# Fitting a minibinder to a DinB-like protein

How can a small helical protein hold a surface that mixes greasy side chains, charges and exposed backbone? Nonpolar patches favor burial, while polar groups that give up water need new partners. That is the problem posed by this site on a DinB-like domain-containing protein from Bacillales, approached here with a 64-residue minibinder.

Target sequence: MNHLANIKVVVPSIASTLEFYKDILQFNVLFFDDRQKAAMVEFDSGQNLLLVEDSSLDVTRWLAPSYHLVNSGERLYFRGNSSHIASVKLNEVEVTKIEKEWGDTILEVTDPNGYILSFWEGKELSFLELLEFYELAPIRLKKALEGLNERDLDLVRAPGKWSIRQTVLHMVDSDASSLAMVKFALAEPGRIFNANGYNPDTWVEGLDYQHRTIGAEVALFIAIRKHISGLLRHLPNAMDRTIQISSGPVVTVRERIRLLMSHALGHIEQILETRRIHGK

Starting binder: NPYIMEFDKQVFLIRNFLSSESLDRVKILTGEAEKAVEDGELDEKKLQWFLNALFFMPKRDDER

The predicted pose of the binder on its target:
Amino acid sequence: MNHLANIKVVVPSIASTLEFYKDILQFNVLFFDDRQKAAMVEFDSGQNLLLVEDSSLDVTRWLAPSYHLVNSGERLYFRGNSSHIASVKLNEVEVTKIEKEWGDTILEVTDPNGYILSFWEGKELSFLELLEFYELAPIRLKKALEGLNERDLDLVRAPGKWSIRQTVLHMVDSDASSLAMVKFALAEPGRIFNANGYNPDTWVEGLDYQHRTIGAEVALFIAIRKHISGLLRHLPNAMDRTIQISSGPVVTVRERIRLLMSHALGHIEQILETRRIHGK
Amino acid sequence: NPYIMEFDKQVFLIRNFLSSESLDRVKILTGEAEKAVEDGELDEKKLQWFLNALFFMPKRDDER
Repeated sequence: MNHLANIKVVVPSIASTLEFYKDILQFNVLFFDDRQKAAMVEFDSGQNLLLVEDSSLDVTRWLAPSYHLVNSGERLYFRGNSSHIASVKLNEVEVTKIEKEWGDTILEVTDPNGYILSFWEGKELSFLELLEFYELAPIRLKKALEGLNERDLDLVRAPGKWSIRQTVLHMVDSDASSLAMVKFALAEPGRIFNANGYNPDTWVEGLDYQHRTIGAEVALFIAIRKHISGLLRHLPNAMDRTIQISSGPVVTVRERIRLLMSHALGHIEQILETRRIHGK
Repeated sequence: NPYIMEFDKQVFLIRNFLSSESLDRVKILTGEAEKAVEDGELDEKKLQWFLNALFFMPKRDDER
């Protein structure tokens, strides 16, 4: 079993940091090299993190080539078992529990060095549960936009973030970019499909999101969701139908719909946060 | 190998939501997973390691 980390974290003191990760969060300590001031911890199985005191230290022997150095303000993301972390003594840490409407849970814990650890537990959804949340997004989008005037659409939650306008137009184009693939999988299960990738940042510029009205595009989003939802409810075994991506994986309709559902509801949360910040 | 197929599927599902920097890292990560297949080392536990590494990648939406 390789002791390679995909995350490198700079900390002031490994010894004090290990007390928190090992004794409070119940991470496994894979090693601690006091001479080189490096340690590796593991959350559950396969989520390894390399702690160093000096970012210039040559620790490449312990890092996966794809590793990520955590930057100031970034979260450390961990998959699964948020109930494991929920057993942590709350009076010794800052703990936040976030529950998504569809049942995903997030537990966030701030370490003594100020890094935010974000533990995500996914919820498996039945066909009807997934479909209901997929259908919810157009309803929530209309509600989230109620009462905004044209100038309000240019509000941002923070410098450098997308405006409400840009977020809405992105949601529409994200759905539109998946539409053909979903319909081919439904109509011709198992066929080979030549997928086009798209870069949302390129589309923000190329389709001039900053200067466009959103009315037709909101109507398109609602229509896409209604159309696909109707197909999913009507066709037998719709969510289990597949597409063979040319020179790529087999993908189910369920997997694509799950992604589109959480993506859209997540962007609606961003719209609502922007409104809250600006008192709108 | 069913594990590499699952990894490739997860990459495909999320690739349009990743930042450009993350996409470059995913190419490297994919090479690591392919190496693990060549070495006969890609099992369920190792797959979870690769999926976790993919999950850690900065998302475009988180940056915007």

All structures and binding changes here are computed, with each variant judged on its predicted interface and nothing measured. Every mutation is in the binder, and each variant is built from and compared with the working design, the best one so far.

## Helix 1, helix 3 and the tail

Q: Is predicted binding preserved in the K9→V variant?

A: No, it is sharply reduced. In helix 1, binder K9 lies against target P249, V251 and E255 and forms a salt bridge with E255. Valine has neither the reach nor the charge to do this, a plausible cause, though the variant cannot be placed reliably on the target. K9 stays.

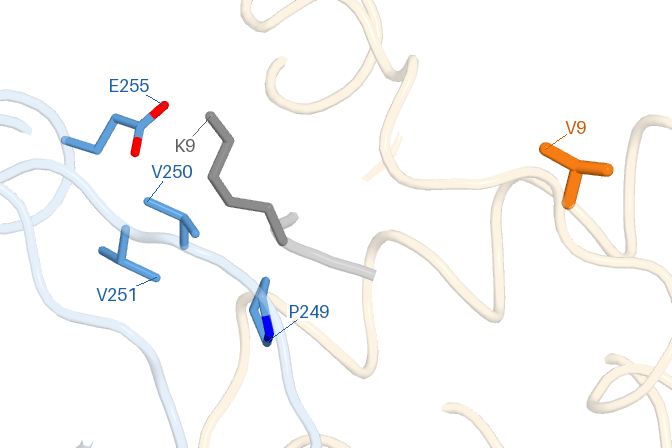
K9→V, overlaid on the earlier pose near target P249, V251 and E255, with the old side chain gray, the new one orange and target residues blue. Here and below, any dashes link polar atoms that lie close in one sampled model; the text counts only contacts that most of the models share.

Q: Does F12→Y together with W49→F improve or worsen predicted binding?

A: The pair improves it. In helix 1, binder Y12 keeps the phenylalanine's contacts with target A195, I245 and V251 but leaves M181 and P249. In helix 3, binder F49 touches target L4, N6, G46 and A64 as tryptophan did, adds A5, and hydrogen-bonds to N6 through its own backbone. The smaller ring may settle more closely, but the credit cannot be divided. Both mutations enter the working design.

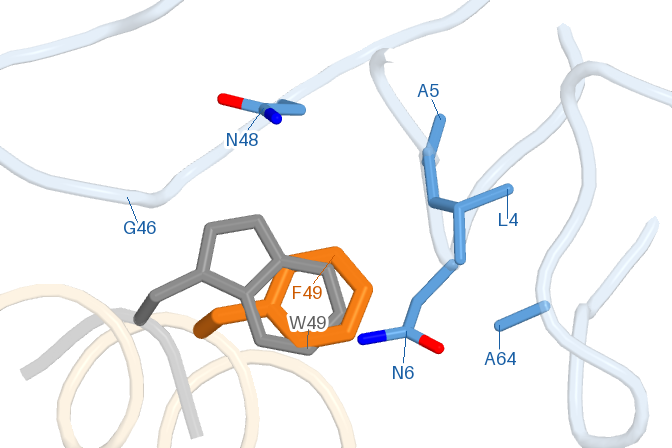
W49→F among target L4, A5, N6, G46 and A64.

Q: By your estimate, does R64→P strengthen, weaken or preserve binding?

A: Preserves it, by this estimate. In the current model, binder R64 at the tip of the tail simply rests on target Y77, and proline does likewise. That contact seems to need no charge. With no clear gain, R64 remains.

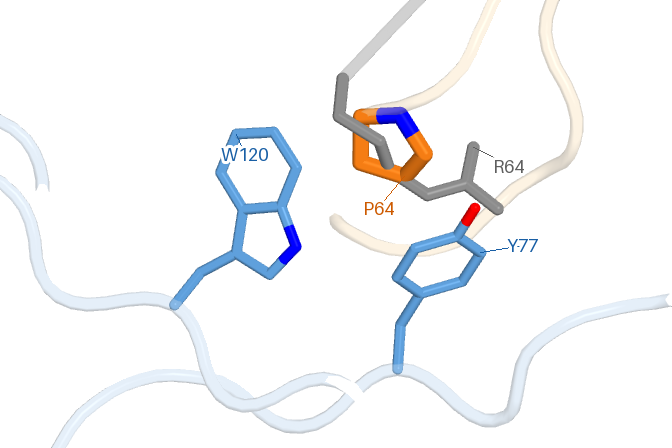
R64→P near target Y77 and W120.

Q: If we introduce N16→D, should we expect the binder to improve?

A: Yes, improvement is expected. Both side chains sit against target Y198 from helix 1 and hydrogen-bond to its backbone. A carboxylate may accept that bond more strongly than an amide does. Elsewhere, binder F17 gains target L260 and binder N52 recovers a hydrogen bond to target R79, although other contacts lapse. D16 is carried forward.

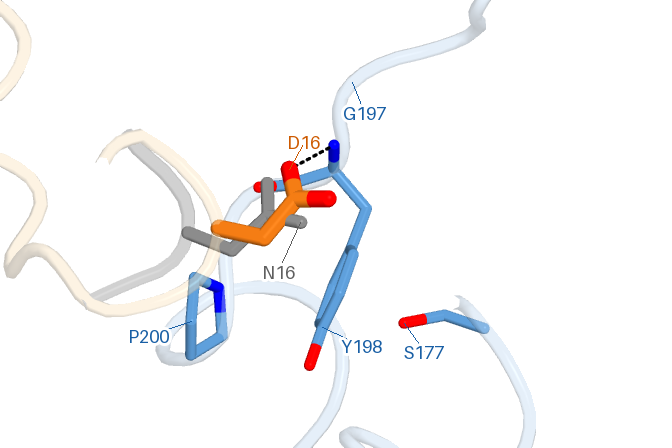
N16→D beside target G197, Y198 and P200.

## The loops and helix 2

Q: Weaker or stronger in prediction: the binder with S19→L and R64→S?

A: Much weaker. Binder S19, in the loop after helix 1, only grazes target D201. Binder R64 is now modelled against target W162, with a salt bridge to D201 and a backbone hydrogen bond to R157. Serine cannot supply that charge, and leucine is a poor neighbor for an acid. Either could matter, but the variant has no trustworthy pose to inspect. Neither mutation is kept.

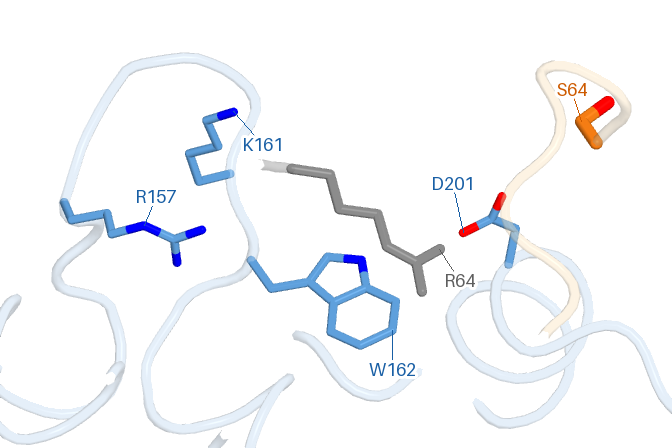
R64→S, overlaid on the earlier pose near target R157, W162 and D201.

Q: Do L18→I and E32→K improve the modelled fit at the interface?

A: No, predicted binding worsens greatly. Binder loop residue 18 is marginal either way, with leucine brushing target N199 and P200 and isoleucine only P200. In helix 2, binder E32 hydrogen-bonds to the side chain and backbone of target S66. Lysine keeps the neighboring P65 contact but loses those bonds, as expected when an acceptor becomes a donor. This is the likelier cause, though it is not isolated. Both mutations are dropped.

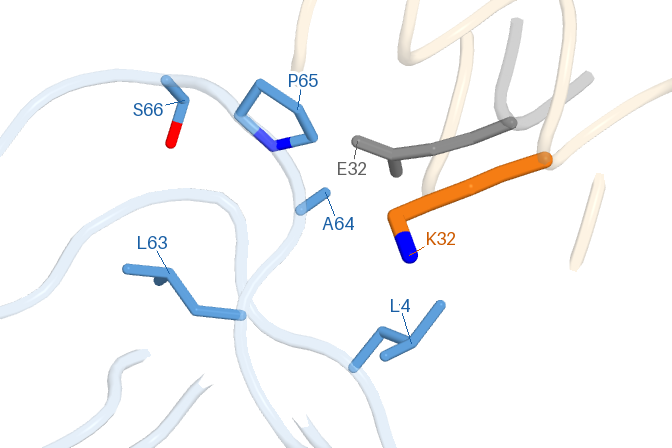
E32→K beside target P65 and S66.

## The contact faces of helices 1 and 3

Q: Is predicted binding preserved with D8→E and F17→V?

A: No, it falls steeply. Both sit in helix 1. Binder D8 rests on target P249, which glutamate hardly reaches. Binder F17 covers target L259, L260 and H263, whereas valine merely skims L259 and H263. The bond from binder D16 to target Y198 also disappears. Uncovering a largely nonpolar patch probably hurts, but D8→E may share the blame. The working design stands.

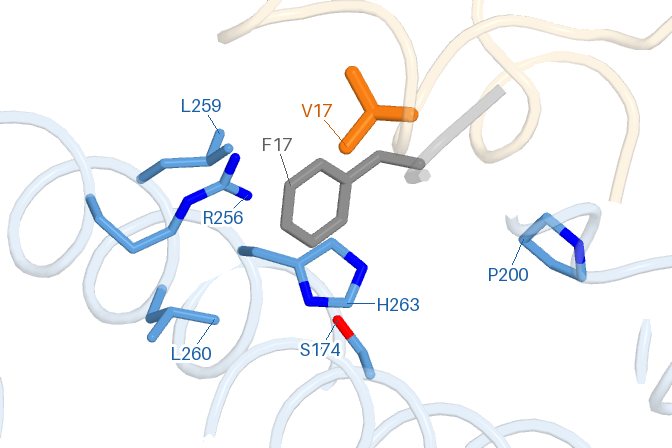
F17→V facing target L259, L260 and H263.

Q: Can you tell whether N52→T improves or worsens predicted binding?

A: It worsens it. From helix 3, binder N52 lies against target Q47 and hydrogen-bonds to R79. Threonine bonds to Q47 instead and loses R79. Its shorter reach seems to force an unfavorable trade, so N52 is retained.

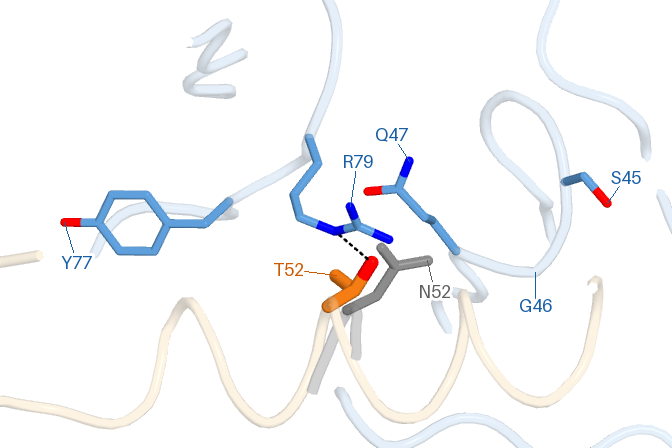
N52→T near target Q47 and R79.

Q: Would you estimate that Y12→W strengthens, weakens or preserves binding?

A: The estimate is that binding is preserved. Binder W12 keeps tyrosine's contacts with target A195, I245 and V251 and extends to M181 and P249. This nonpolar patch appears to accept several aromatic rings without rewarding extra bulk. Y12 stays.

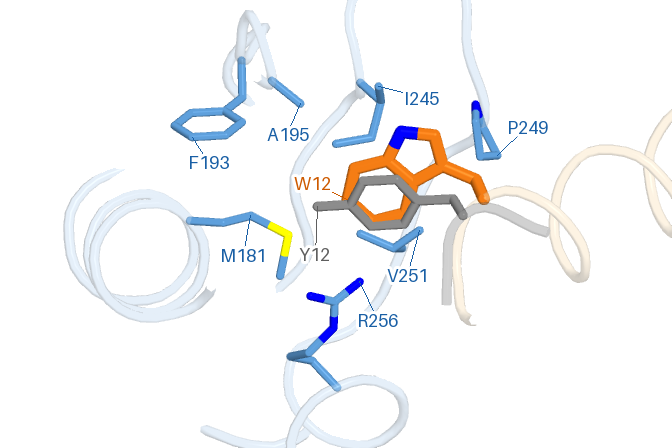
Y12→W among target M181, A195, I245, P249 and V251.

## Around target N199, L259 and S66

Q: If we introduce L23→D, should we expect an improvement?

A: No, expect a large decline. Binder L23 in helix 2 leans on target N199, while aspartate finds no lasting partner. Binder D16 also loses its bond to target Y198, and binder F17 slips off target L260. Leucine may therefore brace this part of the binder, a job ill suited to a small charged residue. L23 is kept.

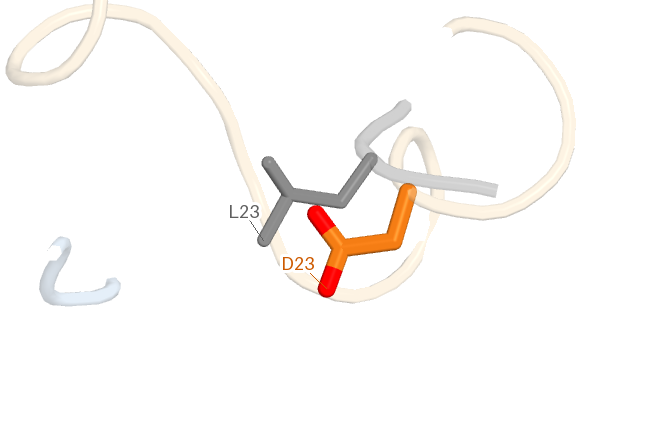
L23→D, with the old binder overlaid on the new pose and no target residue near enough to draw.

Q: Weaker or stronger, as modelled: the binder with L13→W?

A: Far weaker. In helix 1, binder L13 nestles against target V251, E255 and L259, and its backbone hydrogen-bonds to R256. Tryptophan touches E255, R256 and L259 but loses V251 and that bond. Binder D16 also parts from target Y198, suggesting that the bulky ring displaces the helix. The mutation is discarded.

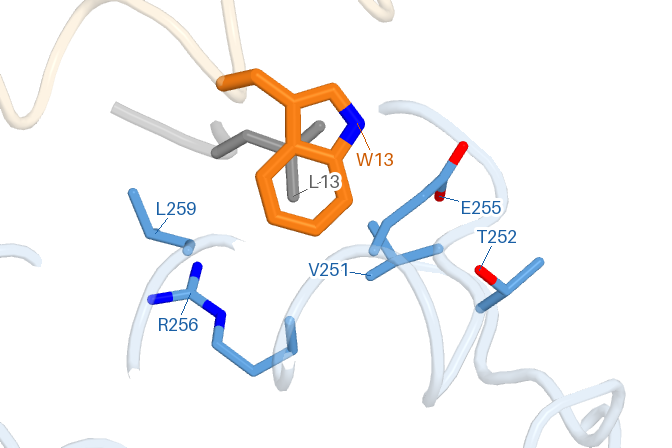
L13→W near target V251, E255, R256 and L259.

Q: Do E32→A and R64→V make the modelled interface more complementary?

A: No, predicted binding drops heavily. Neither new residue holds a steady target contact. Binder helix 2 gives up the E32 contacts with target P65 and S66, and the tail gives up those of R64 with target R157, W162 and D201. Both variants lacking E32 fare badly, while replacing R64 alone was neutral when it lay on target Y77. That points toward E32, but the tail has since shifted and E32 is never changed alone. Neither mutation is adopted.

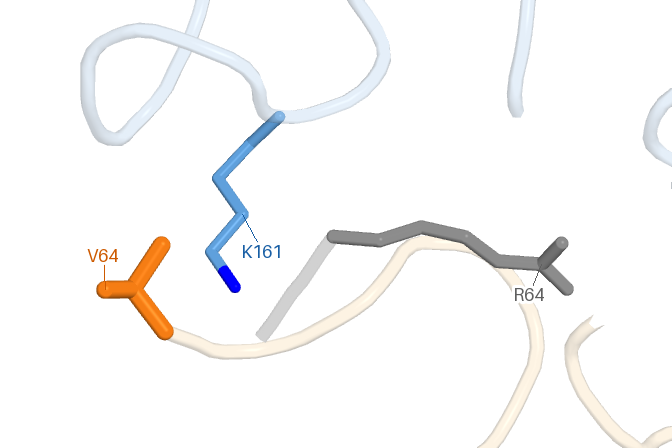
R64→V near target K161, with the old binder overlaid on the new pose.

## Around target Y198 and the end of helix 3

Q: Is predicted binding preserved in the D16→L variant?

A: No, it is reduced. Binder L16 still touches target Y198 but cannot hydrogen-bond to its backbone, as both asparagine and aspartate can. The position appears to need a polar acceptor, so D16 remains.

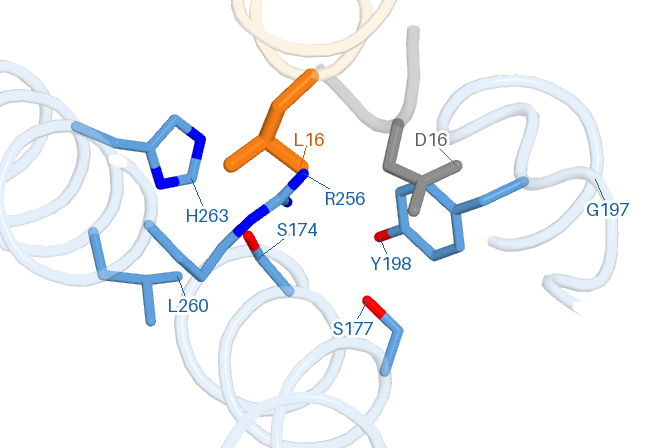
D16→L beside target G197 and Y198.

Q: Does P58→H improve or worsen predicted binding?

A: It improves it greatly. Binder P58 in helix 3 has no persistent target contact, and histidine only brushes target L259, too little to explain the gain. Removing proline restores a backbone NH and may let the helix settle differently. Binder R25 gains a hydrogen bond to target H68, binder N52 gains one to the backbone of target G46, and binder F55 meets target Y77, while a few other contacts fade. H58 joins the working design.

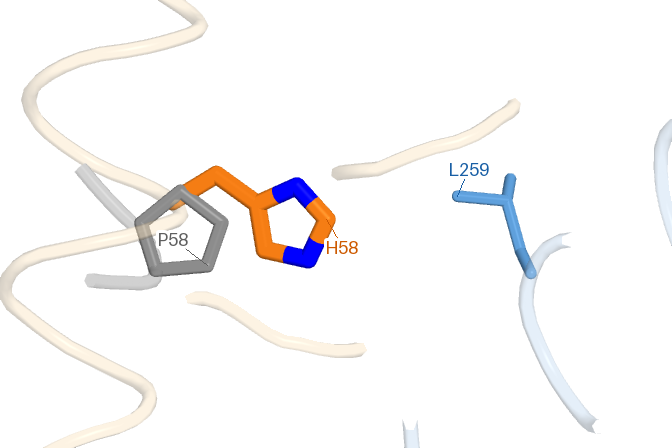
P58→H near target L259.

## What this target wants

The best design overall carries F12→Y, N16→D, W49→F and P58→H. It is predicted to bind far better than the starting binder, with a confidently modelled interface.

Final binder: NPYIMEFDKQVYLIRDFLSSESLDRVKILTGEAEKAVEDGELDEKKLQFFLNALFFMHKRDDER

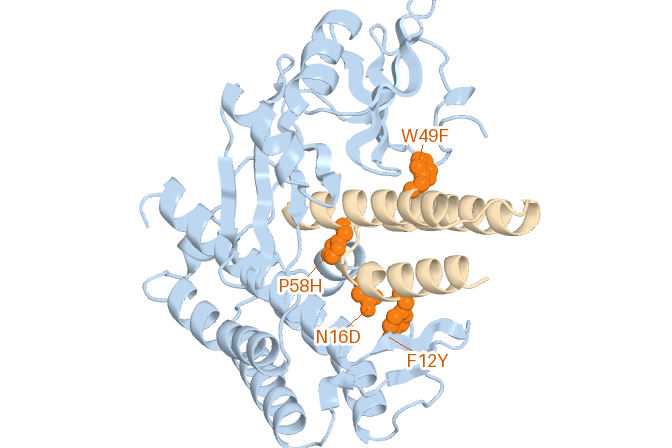
The final complex, with the target pale blue, the binder pale orange and the side chains that differ from the start as orange spheres.

On binder helix 1, the predictions favor a long cation at 9 for target E255, an aromatic at 12 over target I245 and V251, and leucine at 13. They also favor an acceptor at 16, preferably aspartate, for the backbone of target Y198, and probably a large ring at 17 over target L259, L260 and H263.

On helix 2, they favor leucine at 23 and, less certainly, glutamate at 32 for target S66. On helix 3, they favor asparagine at 52 to reach target R79 and histidine over proline at 58. Binder F49, F55 and F56 supply aromatic packing, though none is tested alone. The tail shifts between models, so the salt bridge from binder R64 to target D201 is less secure.

The predictions argue against removing the charge at binder position 9, crowding 13, adding an acid at 23, or giving up the hydrogen bonds at 16, 52 and probably 32.